Scientist: The surface in question combines aromatic-rich strands with loops, on a Rhodobacterales protein annotated as dihydrodipicolinate reductase. The binder is an antibody Fv.

Target: MRQFVLFFMLCWPLAVQADEAAWTPLSGAQISAALTGRVVQYGSAWQDFRASGKTLYNAGRDSWGYWRVEGDQYCSQWPPSDLWACYDMTGNGDRLRFIGAAGDISEAVYRPAAD

Starting Fv: VH: EVQLVESGGGLVQPGGSLRLSCAASGFTFSDAFMNWVRQAPGKGLEWVGEIRNKLAEYTTHYAESVKGRFTISRDDSKNSLYLQMNSLKTEDTAVYYCARLAATRSRYRPGVNNNAPWGQGTTVTVSS VL: DIVMTQTPLSLSVTPGQPASISCKSSQSLVNPFGILVLNWVLQKPGQSPQRLIYEASNRDSGVPDRFSGSGSGTDFTLKISRVEAEDVGVYYCMQDYDSYTFGQGTKLEIK

In silico complex, binder last:
């Protein structure tokens, strides 16, 4: 059983490639539609994206910031810093990835509808 | 070139008022959080206050030593920052700098050049 | 308020020798995103302040590589590997965790 699973993962990178091929780049319009008015979950942290351009990030504490779409990127600004950090995004069903300039990836899912 | 130029300093008596200006160029002023920092003669740097951008509803924050007496404002159409100083005290004597202070990114840390300009300063002297 | 304490307050260095300046904060400067929000600022004689180092260890553009910053949590160090005459001035650490606070400054002079 373990050796068959290891053989599958070692000898069949196609399953990993197929999963990666299911992720598609999001355009700026798609990013705006995917995030506006939505809440996403990053494991124990979550983020609320408001139409006003405000965003709330919670990893045990609330951090308020700002977000906007620039070209085909999601960008955010977190006071006291006034710098904008921008990310490419990919989507796969209800899963989202934020891809930083260093190749760092944050993966999120939409939070289940409350109430 | 990124530039900040202060003006409006001068001699004023205790209890008087003075208005400082700062003209900005070479960066997107309307996105920036802007600050005033002062330096008394022979002393170190002291943060005076901050004004944030339009998205942050132009919120202001002040050092306790100036709260209630100083007001920071901005005019994004003129790329200008202002400091209104009222009820001035002799301990307000200083060179006043406008500055865009340090930036911090939460999710992205390339070796990015993030400009943090300071102006040349304008001198305020409060003496009887 | 976060208190920033620098040592030494004055430093006299022979040209070509190293220099080290310590800065301590009254609380951790690791922000909620894991970033050390500590800066180093230099004010040369007769000039306005200029930032040298941001996020504890990143040099601003045009800052010579003989300047390096390091630290963790509450303890930070600025090092100059070989001091030059142009390095004279007052060095400040500055935190930007939730507002802005400067250390007292360290005056660097050539011996």
């Amino acid at each position: 059983m373990r050796q068959f699973v290891l053989f599958f993962m070692l000898c069949w990178p196609l399953a990993v490639q197929a999963d990666e091929a299911a992720w598609t780049p999001l355009s700026g319009a798609q990013i705006s539609a995917a995030l506006t008015g939505r809440v996403v979950q990053y494991g124990s942290a979550w983020q609320d994206f408001r139409a006003s351009g405000k965003t709330l990030y919670n990893a045990g504490r609330d951090s308020w910031g700002y977000w906007r779409v620039e070209g085909d990127q999601y960008c955010s600004q977190w006071p006291p810093s006034d710098l904008w950090a921008c990310y490419d995004m990919t989507g796969n069903g209800d899963r989202l990835r934020f891809i930083g300039a260093a190749g760092d990836i944050s993966e999120a899912v939409y939070r289940p509808a409350a109430d | 070139e990124v530039q900040l130029v202060e003006s409006g300093g001068g001699l004023v008596q205790p209890g008087g008022s003075l208005r400082l200006s700062c003209a900005a160029s070479g960066f997107t002023f309307s996105d920036a959080f802007m600050n005033w920092v002062r330096q008394a003669p022979g002393k170190g740097l002291e943060w005076v206050g901050e004004i944030r951008n339009k998205l942050a509803e132009y919120t202001t924050h002040y050092a306790e030593s100036v709260k209630g007496r100083f007001t920071i404002s901005r005019d994004d159409s003129k790329n200008s920052l202002y400091l209104q100083m009222n009820s001035l005290k002799t301990e307000d004597t200083a060179v006043y700098y406008c500055a865009r202070l340090a930036a911090t990114r939460s999710r992205y840390r390339p070796g990015v050049n993030n400009n943090a300009p300071w102006g040349q300063g304008t001198t305020v002297t409060v003496s009887s | 308020d976060i208190v920033m304490t620098q040592t030494p307050l004055s430093l006299s260095v022979t040209p070509g020798q190293p220099a080290s300046i310590s800065c301590k904060s009254s609380q951790s400067l690791v922000n909620p995103f894991g970033i050390l929000v500590l800066n180093w600022v230099l004010q040369k004689p007769g000039q306005s302040p200029q930032r040298l180092i941001y996020e504890a260890s990143n040099r601003d553009s045009g800052v010579p590589d003989r300047f390096s910053g390091s630290g963790s949590g509450t303890d930070f160090t600025l090092k100059i590997s070989r001091v030059e005459a142009e390095d004279v001035g007052v060095y400040y650490c500055m935190q930007d965790y939730d507002s802005y606070t400067f250390g007292q400054g360290t005056k660097l002079e050539i011996k």

How should I read the comparisons?

Colleague: Every structure and verdict here comes from computation, not experiment. HC and LC mark the binder's heavy and light chains, each numbered sequentially. Each mutant is compared with the baseline, the best design so far.

Scientist: What about HC Phe33→His, Asn53→Val and Leu55→Tyr?

Colleague: The starting Fv cannot be placed reliably on the target, so the original contacts are unknown. Predicted affinity decreases, and the mutant's placement is uncertain too.

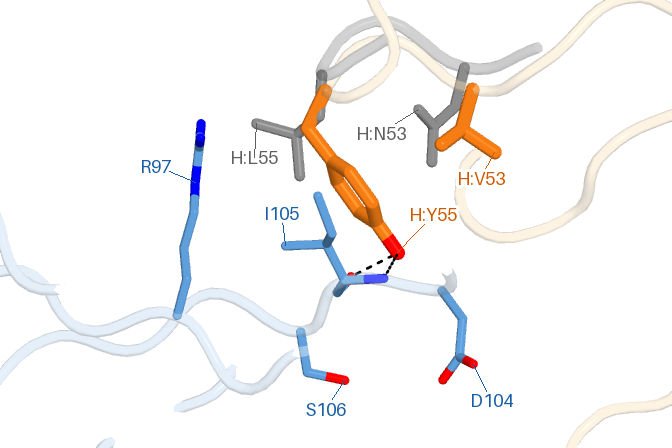
HC Leu55→Tyr and Asn53→Val near target Arg97, Asp104, Ile105 and Ser106, with the old binder overlaid on the new pose (old side chains gray, new orange, target blue). Here and below, any dashes link polar atoms that lie close in one sampled model; the text goes by what most predictions agree on, which may be fewer bonds.

Scientist: And HC Phe33→Ile, Arg100→Ile and Arg107→Val?

Colleague: This is a poorer predicted binder than the start. Neither has trustworthy contacts to explain why.

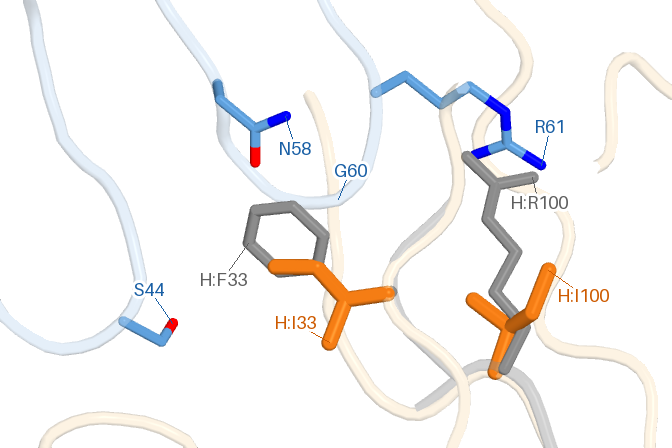
HC Phe33→Ile and Arg100→Ile near target Ser44, Asn58, Gly60 and Arg61, with the old binder overlaid on the new pose.

Scientist: HC Phe33→Tyr, Leu55→Asn and Thr104→Val?

Colleague: Together they are predicted to be deleterious. The placement stays doubtful, and no single change can be blamed.

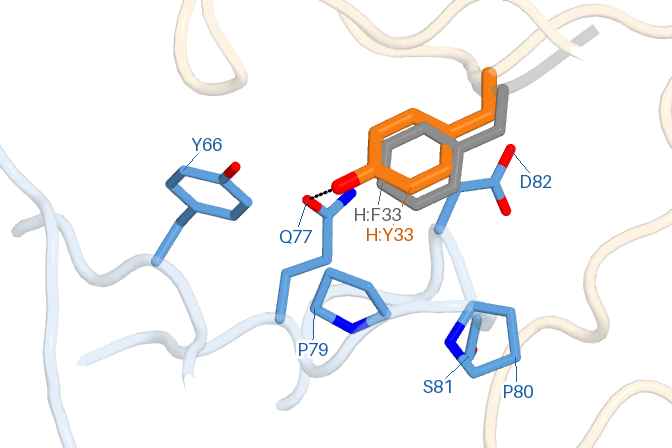
HC Phe33→Tyr with target Tyr66, Gln77 and Pro79 through Asp82.

Scientist: Suppose HC Phe33→His comes with LC Asp96→Leu.

Colleague: That pair is inferior by the score, again without a dependable pose. The start remains the baseline.

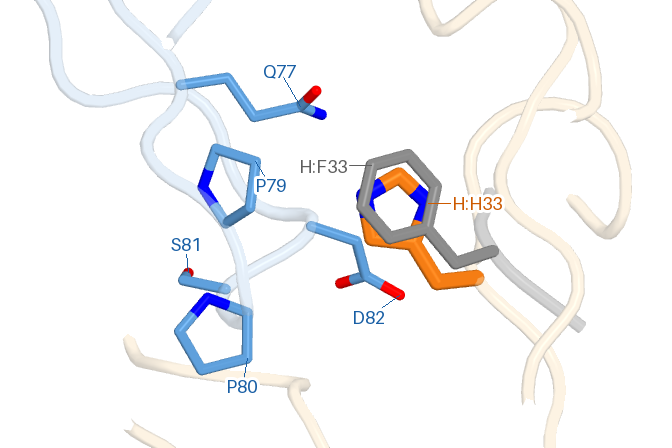
HC Phe33→His with target Gln77 and Pro79 through Asp82.

Scientist: What do HC Glu50→Asp and Pro110→Arg do?

Colleague: Their earlier contacts are likewise unknown. The modelled interface improves, and this becomes the baseline. The Fv now has a credible pose, yet neither new residue touches the target consistently. A shorter acid or the removal of a rigid proline might reshape the binding loops, but the contacts don't establish that.

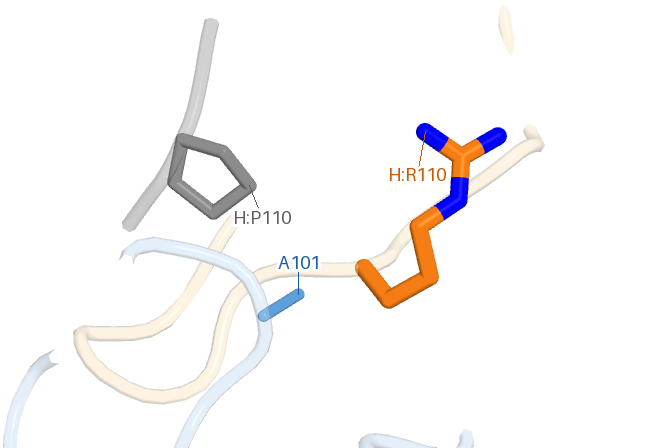
HC Pro110→Arg with target Ala101, the old binder overlaid on the new pose.

Scientist: From there, HC Asp31→Lys and Ser106→Arg?

Colleague: HC Asp31 forms a salt bridge with target Arg68, makes a backbone hydrogen bond to Gln77 and rests against Trp84. HC Ser106 grazes target Leu83. Predicted affinity decreases. HC Lys31 only brushes target Asp82, HC Arg106 finds no lasting partner, and the pose shifts, trading contacts elsewhere. Putting a positive charge near target Arg68 plausibly contributes.

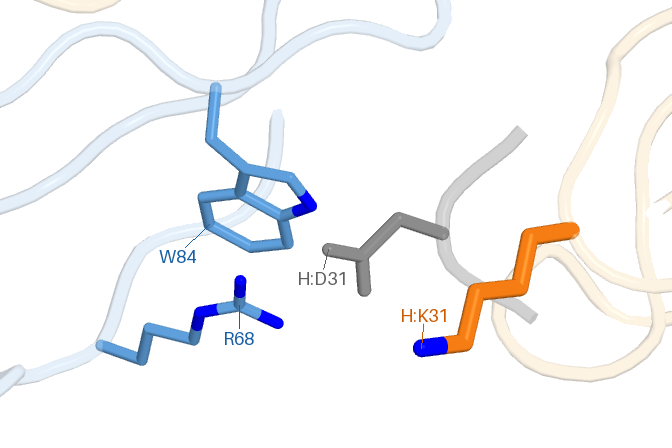
HC Asp31→Lys with target Arg68 and Trp84.

Scientist: How about HC Phe33→Arg and Leu55→Asp with LC Tyr100→Phe?

Colleague: HC Phe33 lies against target Gln77 and the Pro79 to Asp82 loop, with a backbone hydrogen bond to Asp82. HC Leu55 meets target Tyr66 and Trp84, while LC Tyr100 touches target Pro80 and hydrogen-bonds to its backbone. The modelled interface deteriorates sharply, and no reliable pose survives. Charging two hydrophobic contacts and deleting a bonding hydroxyl could each be costly.

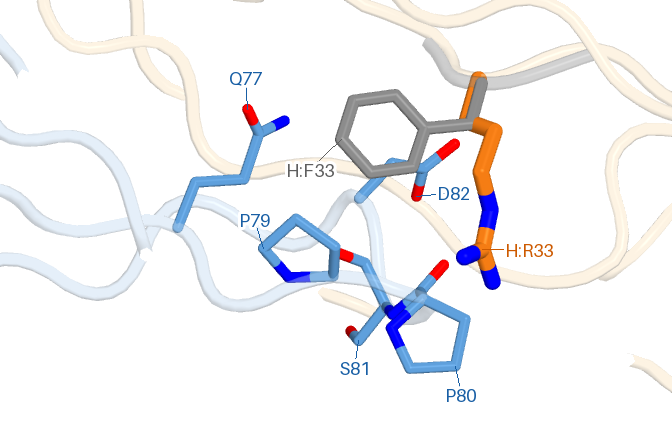
HC Phe33→Arg overlaid on the earlier pose, with target Gln77 and Pro79 through Asp82.

Scientist: And HC Phe33→Tyr, Asn53→Ser and Tyr108→Arg?

Colleague: HC Phe33 covers that loop, HC Asn53 hydrogen-bonds to target Gln77, and HC Tyr108 contacts target Ala85. The set is predicted to be roughly neutral, so the baseline stands. HC Tyr33 keeps the loop contacts and bonds to target Gln77, but the other two positions disengage, and a shifted pose parts HC Arg52 from target Pro79. Gains and losses may cancel.

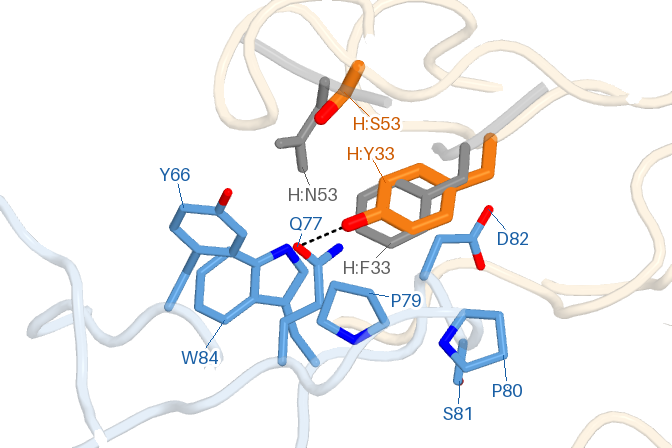
HC Phe33→Tyr and Asn53→Ser with target Tyr66, Gln77, Pro79 through Asp82, and Trp84.

Scientist: What happens with HC Phe33→Leu and Arg52→Pro?

Colleague: Both original residues touch the target loop, HC Arg52 at Pro79. The mutant is a far poorer predicted binder and cannot be placed with confidence. Leucine lacks the broad ring face, and proline may distort the binder's backbone; either could be responsible.

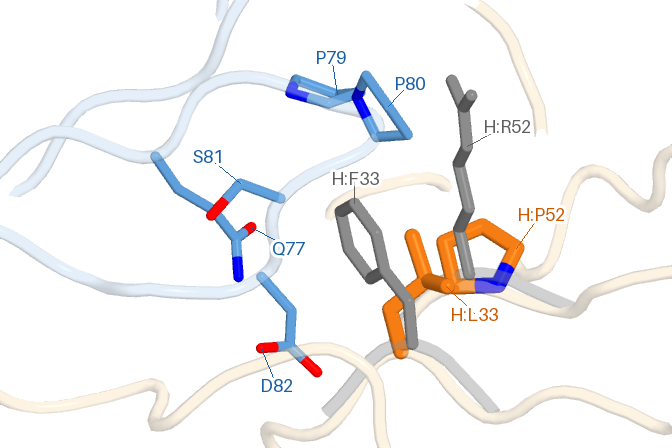
HC Phe33→Leu and Arg52→Pro overlaid on the earlier pose, with target Gln77 and Pro79 through Asp82.

Scientist: And HC Phe33→Tyr with Arg52→Tyr?

Colleague: Starting from those same contacts, predicted affinity increases, and both changes join the baseline. HC Tyr33 holds the loop and hydrogen-bonds to target Gln77, while HC Tyr52 leans on target Pro79. HC Ala103 gains a backbone hydrogen bond to target Ser81, though HC Arg100 leaves target Asp82. Aromatic rings pack well against prolines, which, along with the added bonds, may explain the gain.

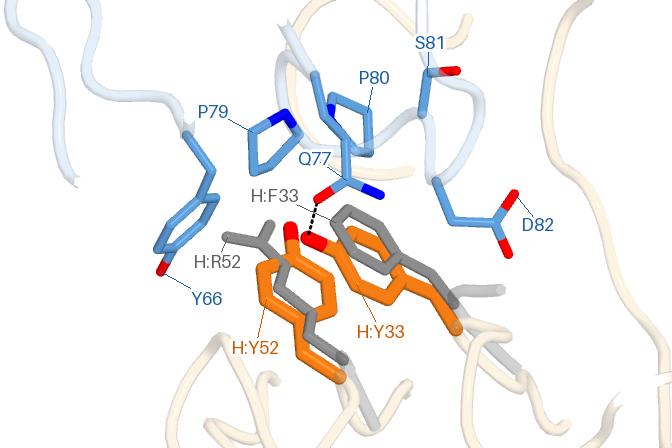
HC Phe33→Tyr and Arg52→Tyr with target Tyr66, Gln77 and Pro79 through Asp82.

Scientist: What of LC Asn31→Gly, Ile35→Lys and Asp98→Glu?

Colleague: None of the originals engages the target steadily. This mutant is superior by the score and becomes the baseline. LC Lys35 forms a salt bridge with target Asp104, while LC Gly31 and Glu98 just skim target Tyr57 and Pro80, respectively. The charge pair is a plausible contributor, but the pose also moves. Among other exchanges, LC Gln27 bonds to target Arg61, HC Tyr52 reaches target Pro80, and HC Ala103 loses its bond.

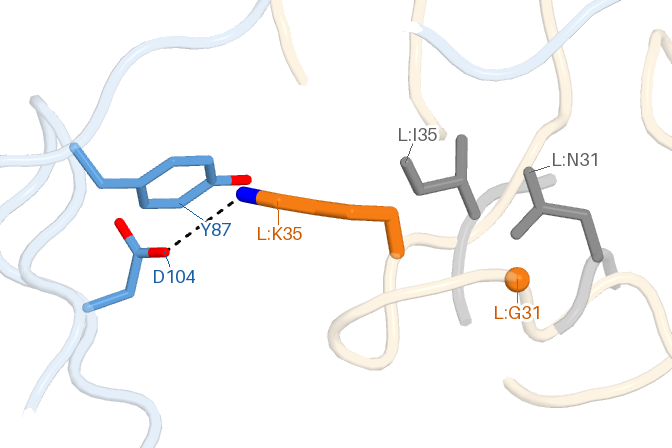
LC Ile35→Lys and Asn31→Gly with target Tyr87 and Asp104.

Scientist: Then HC Tyr52→Met and Tyr108→Arg with LC Tyr97→Gln?

Colleague: HC Tyr52 spans target Pro79 and Pro80, and HC Tyr108 now has no regular partner. LC Tyr97 lies against target Arg61 and hydrogen-bonds to Ser63. Predicted affinity is about unchanged, so the baseline stays. HC Met52 retains target Pro79, LC Gln97 retains target Arg61, and HC Tyr33 adds packing against target Gln77. That may offset the lost contacts.

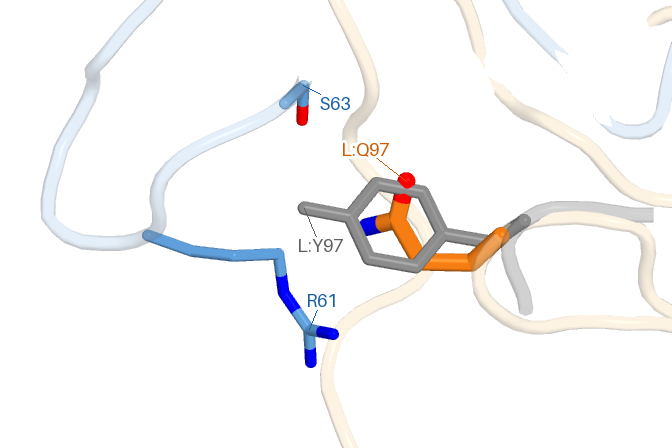
LC Tyr97→Gln with target Arg61 and Ser63.

Scientist: How do HC Tyr33→Arg and Arg109→Gln fare?

Colleague: HC Tyr33 holds target Gln77 and the loop, whereas HC Arg109 makes no persistent contact. The pair is predicted to be strongly deleterious. Yet HC Arg33 preserves those contacts and adds a bond to the backbone of target Ser81, and HC Gln109 grazes target Arg68 and Trp84. The contacts don't explain the drop; burying a charge, or losing an indirect role of HC Arg109, might.

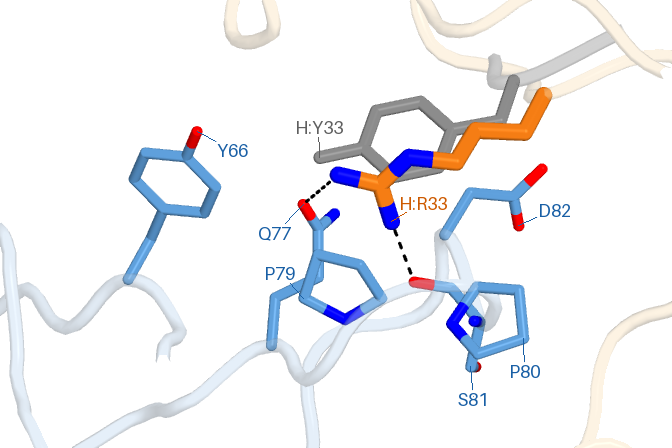
HC Tyr33→Arg with target Tyr66, Gln77 and Pro79 through Asp82.

Scientist: And HC Ala32→Gly with LC Ser28→Asp?

Colleague: HC Ala32 brushes target Asp82, and LC Ser28 has a backbone hydrogen bond to target Arg61. The modelled interface holds about level, and neither change is kept. HC Gly32 keeps its light touch, while LC Asp28 disengages. LC Tyr97 switches its bond from target Ser63 to Arg61, perhaps compensating.

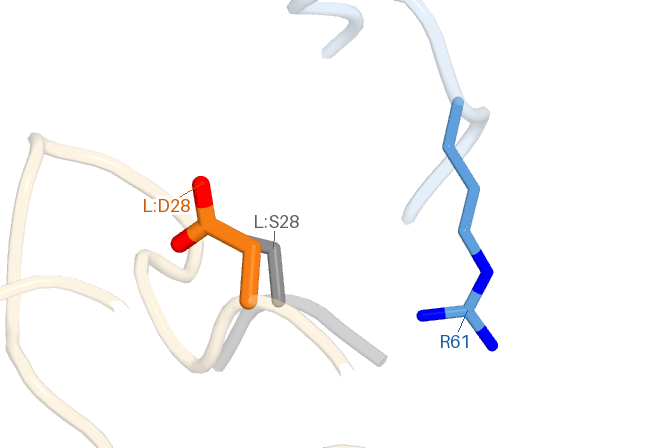
LC Ser28→Asp with target Arg61.

Scientist: Which design is best overall?

Colleague: The one carrying HC Phe33→Tyr, Glu50→Asp, Arg52→Tyr and Pro110→Arg, with LC Asn31→Gly, Ile35→Lys and Asp98→Glu. It is a far better predicted binder than the start, with a confidently modelled interface.

Its sequence: VH: EVQLVESGGGLVQPGGSLRLSCAASGFTFSDAYMNWVRQAPGKGLEWVGDIYNKLAEYTTHYAESVKGRFTISRDDSKNSLYLQMNSLKTEDTAVYYCARLAATRSRYRRGVNNNAPWGQGTTVTVSS VL: DIVMTQTPLSLSVTPGQPASISCKSSQSLVGPFGKLVLNWVLQKPGQSPQRLIYEASNRDSGVPDRFSGSGSGTDFTLKISRVEAEDVGVYYCMQDYESYTFGQGTKLEIK

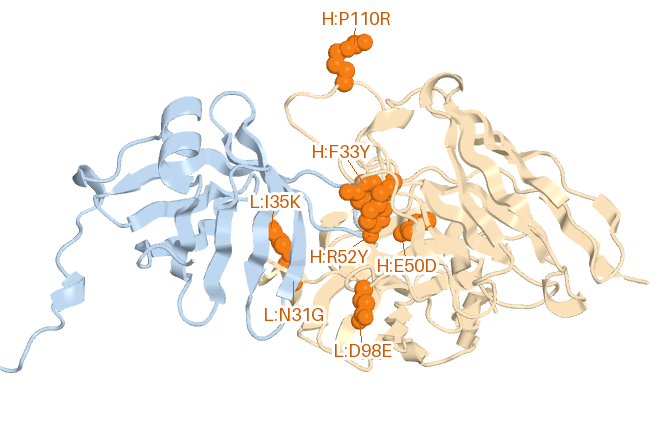
The whole final complex, target pale blue and binder pale orange, with side chains that differ from the start as orange spheres.

Scientist: So what does this target want from a binder?

Colleague: The predictions favor tyrosines around the target's Pro79 to Asp82 loop. HC Tyr33 covers it and bonds to target Gln77, while HC Tyr52 and LC Tyr100 meet its prolines. Methionine at HC 52 seems tolerable, and tyrosine at HC 33 brings no gain in some combinations. They also favor positive side chains opposite the target's acids, HC Arg100 at Asp82 and LC Lys35 at Asp104.

On the strands, the best model uses hydrophobic groups: HC Leu55 and Ala56 against target Tyr66, LC Pro32 against target Tyr57, and LC Phe33 among target Tyr42, Tyr74, Tyr87 and Phe98. LC Gln27, Ser28 and Tyr97 supply hydrogen bonds around target Arg61 and Ser63. HC Asp50 and Arg110 appear worth keeping together, despite having no steady contacts.

The predictions disfavor mutants with arginine or leucine at HC 33, proline at HC 52, aspartate at HC 55 or lysine at HC 31. Each of these comes alongside other changes, so its individual cost remains an inference.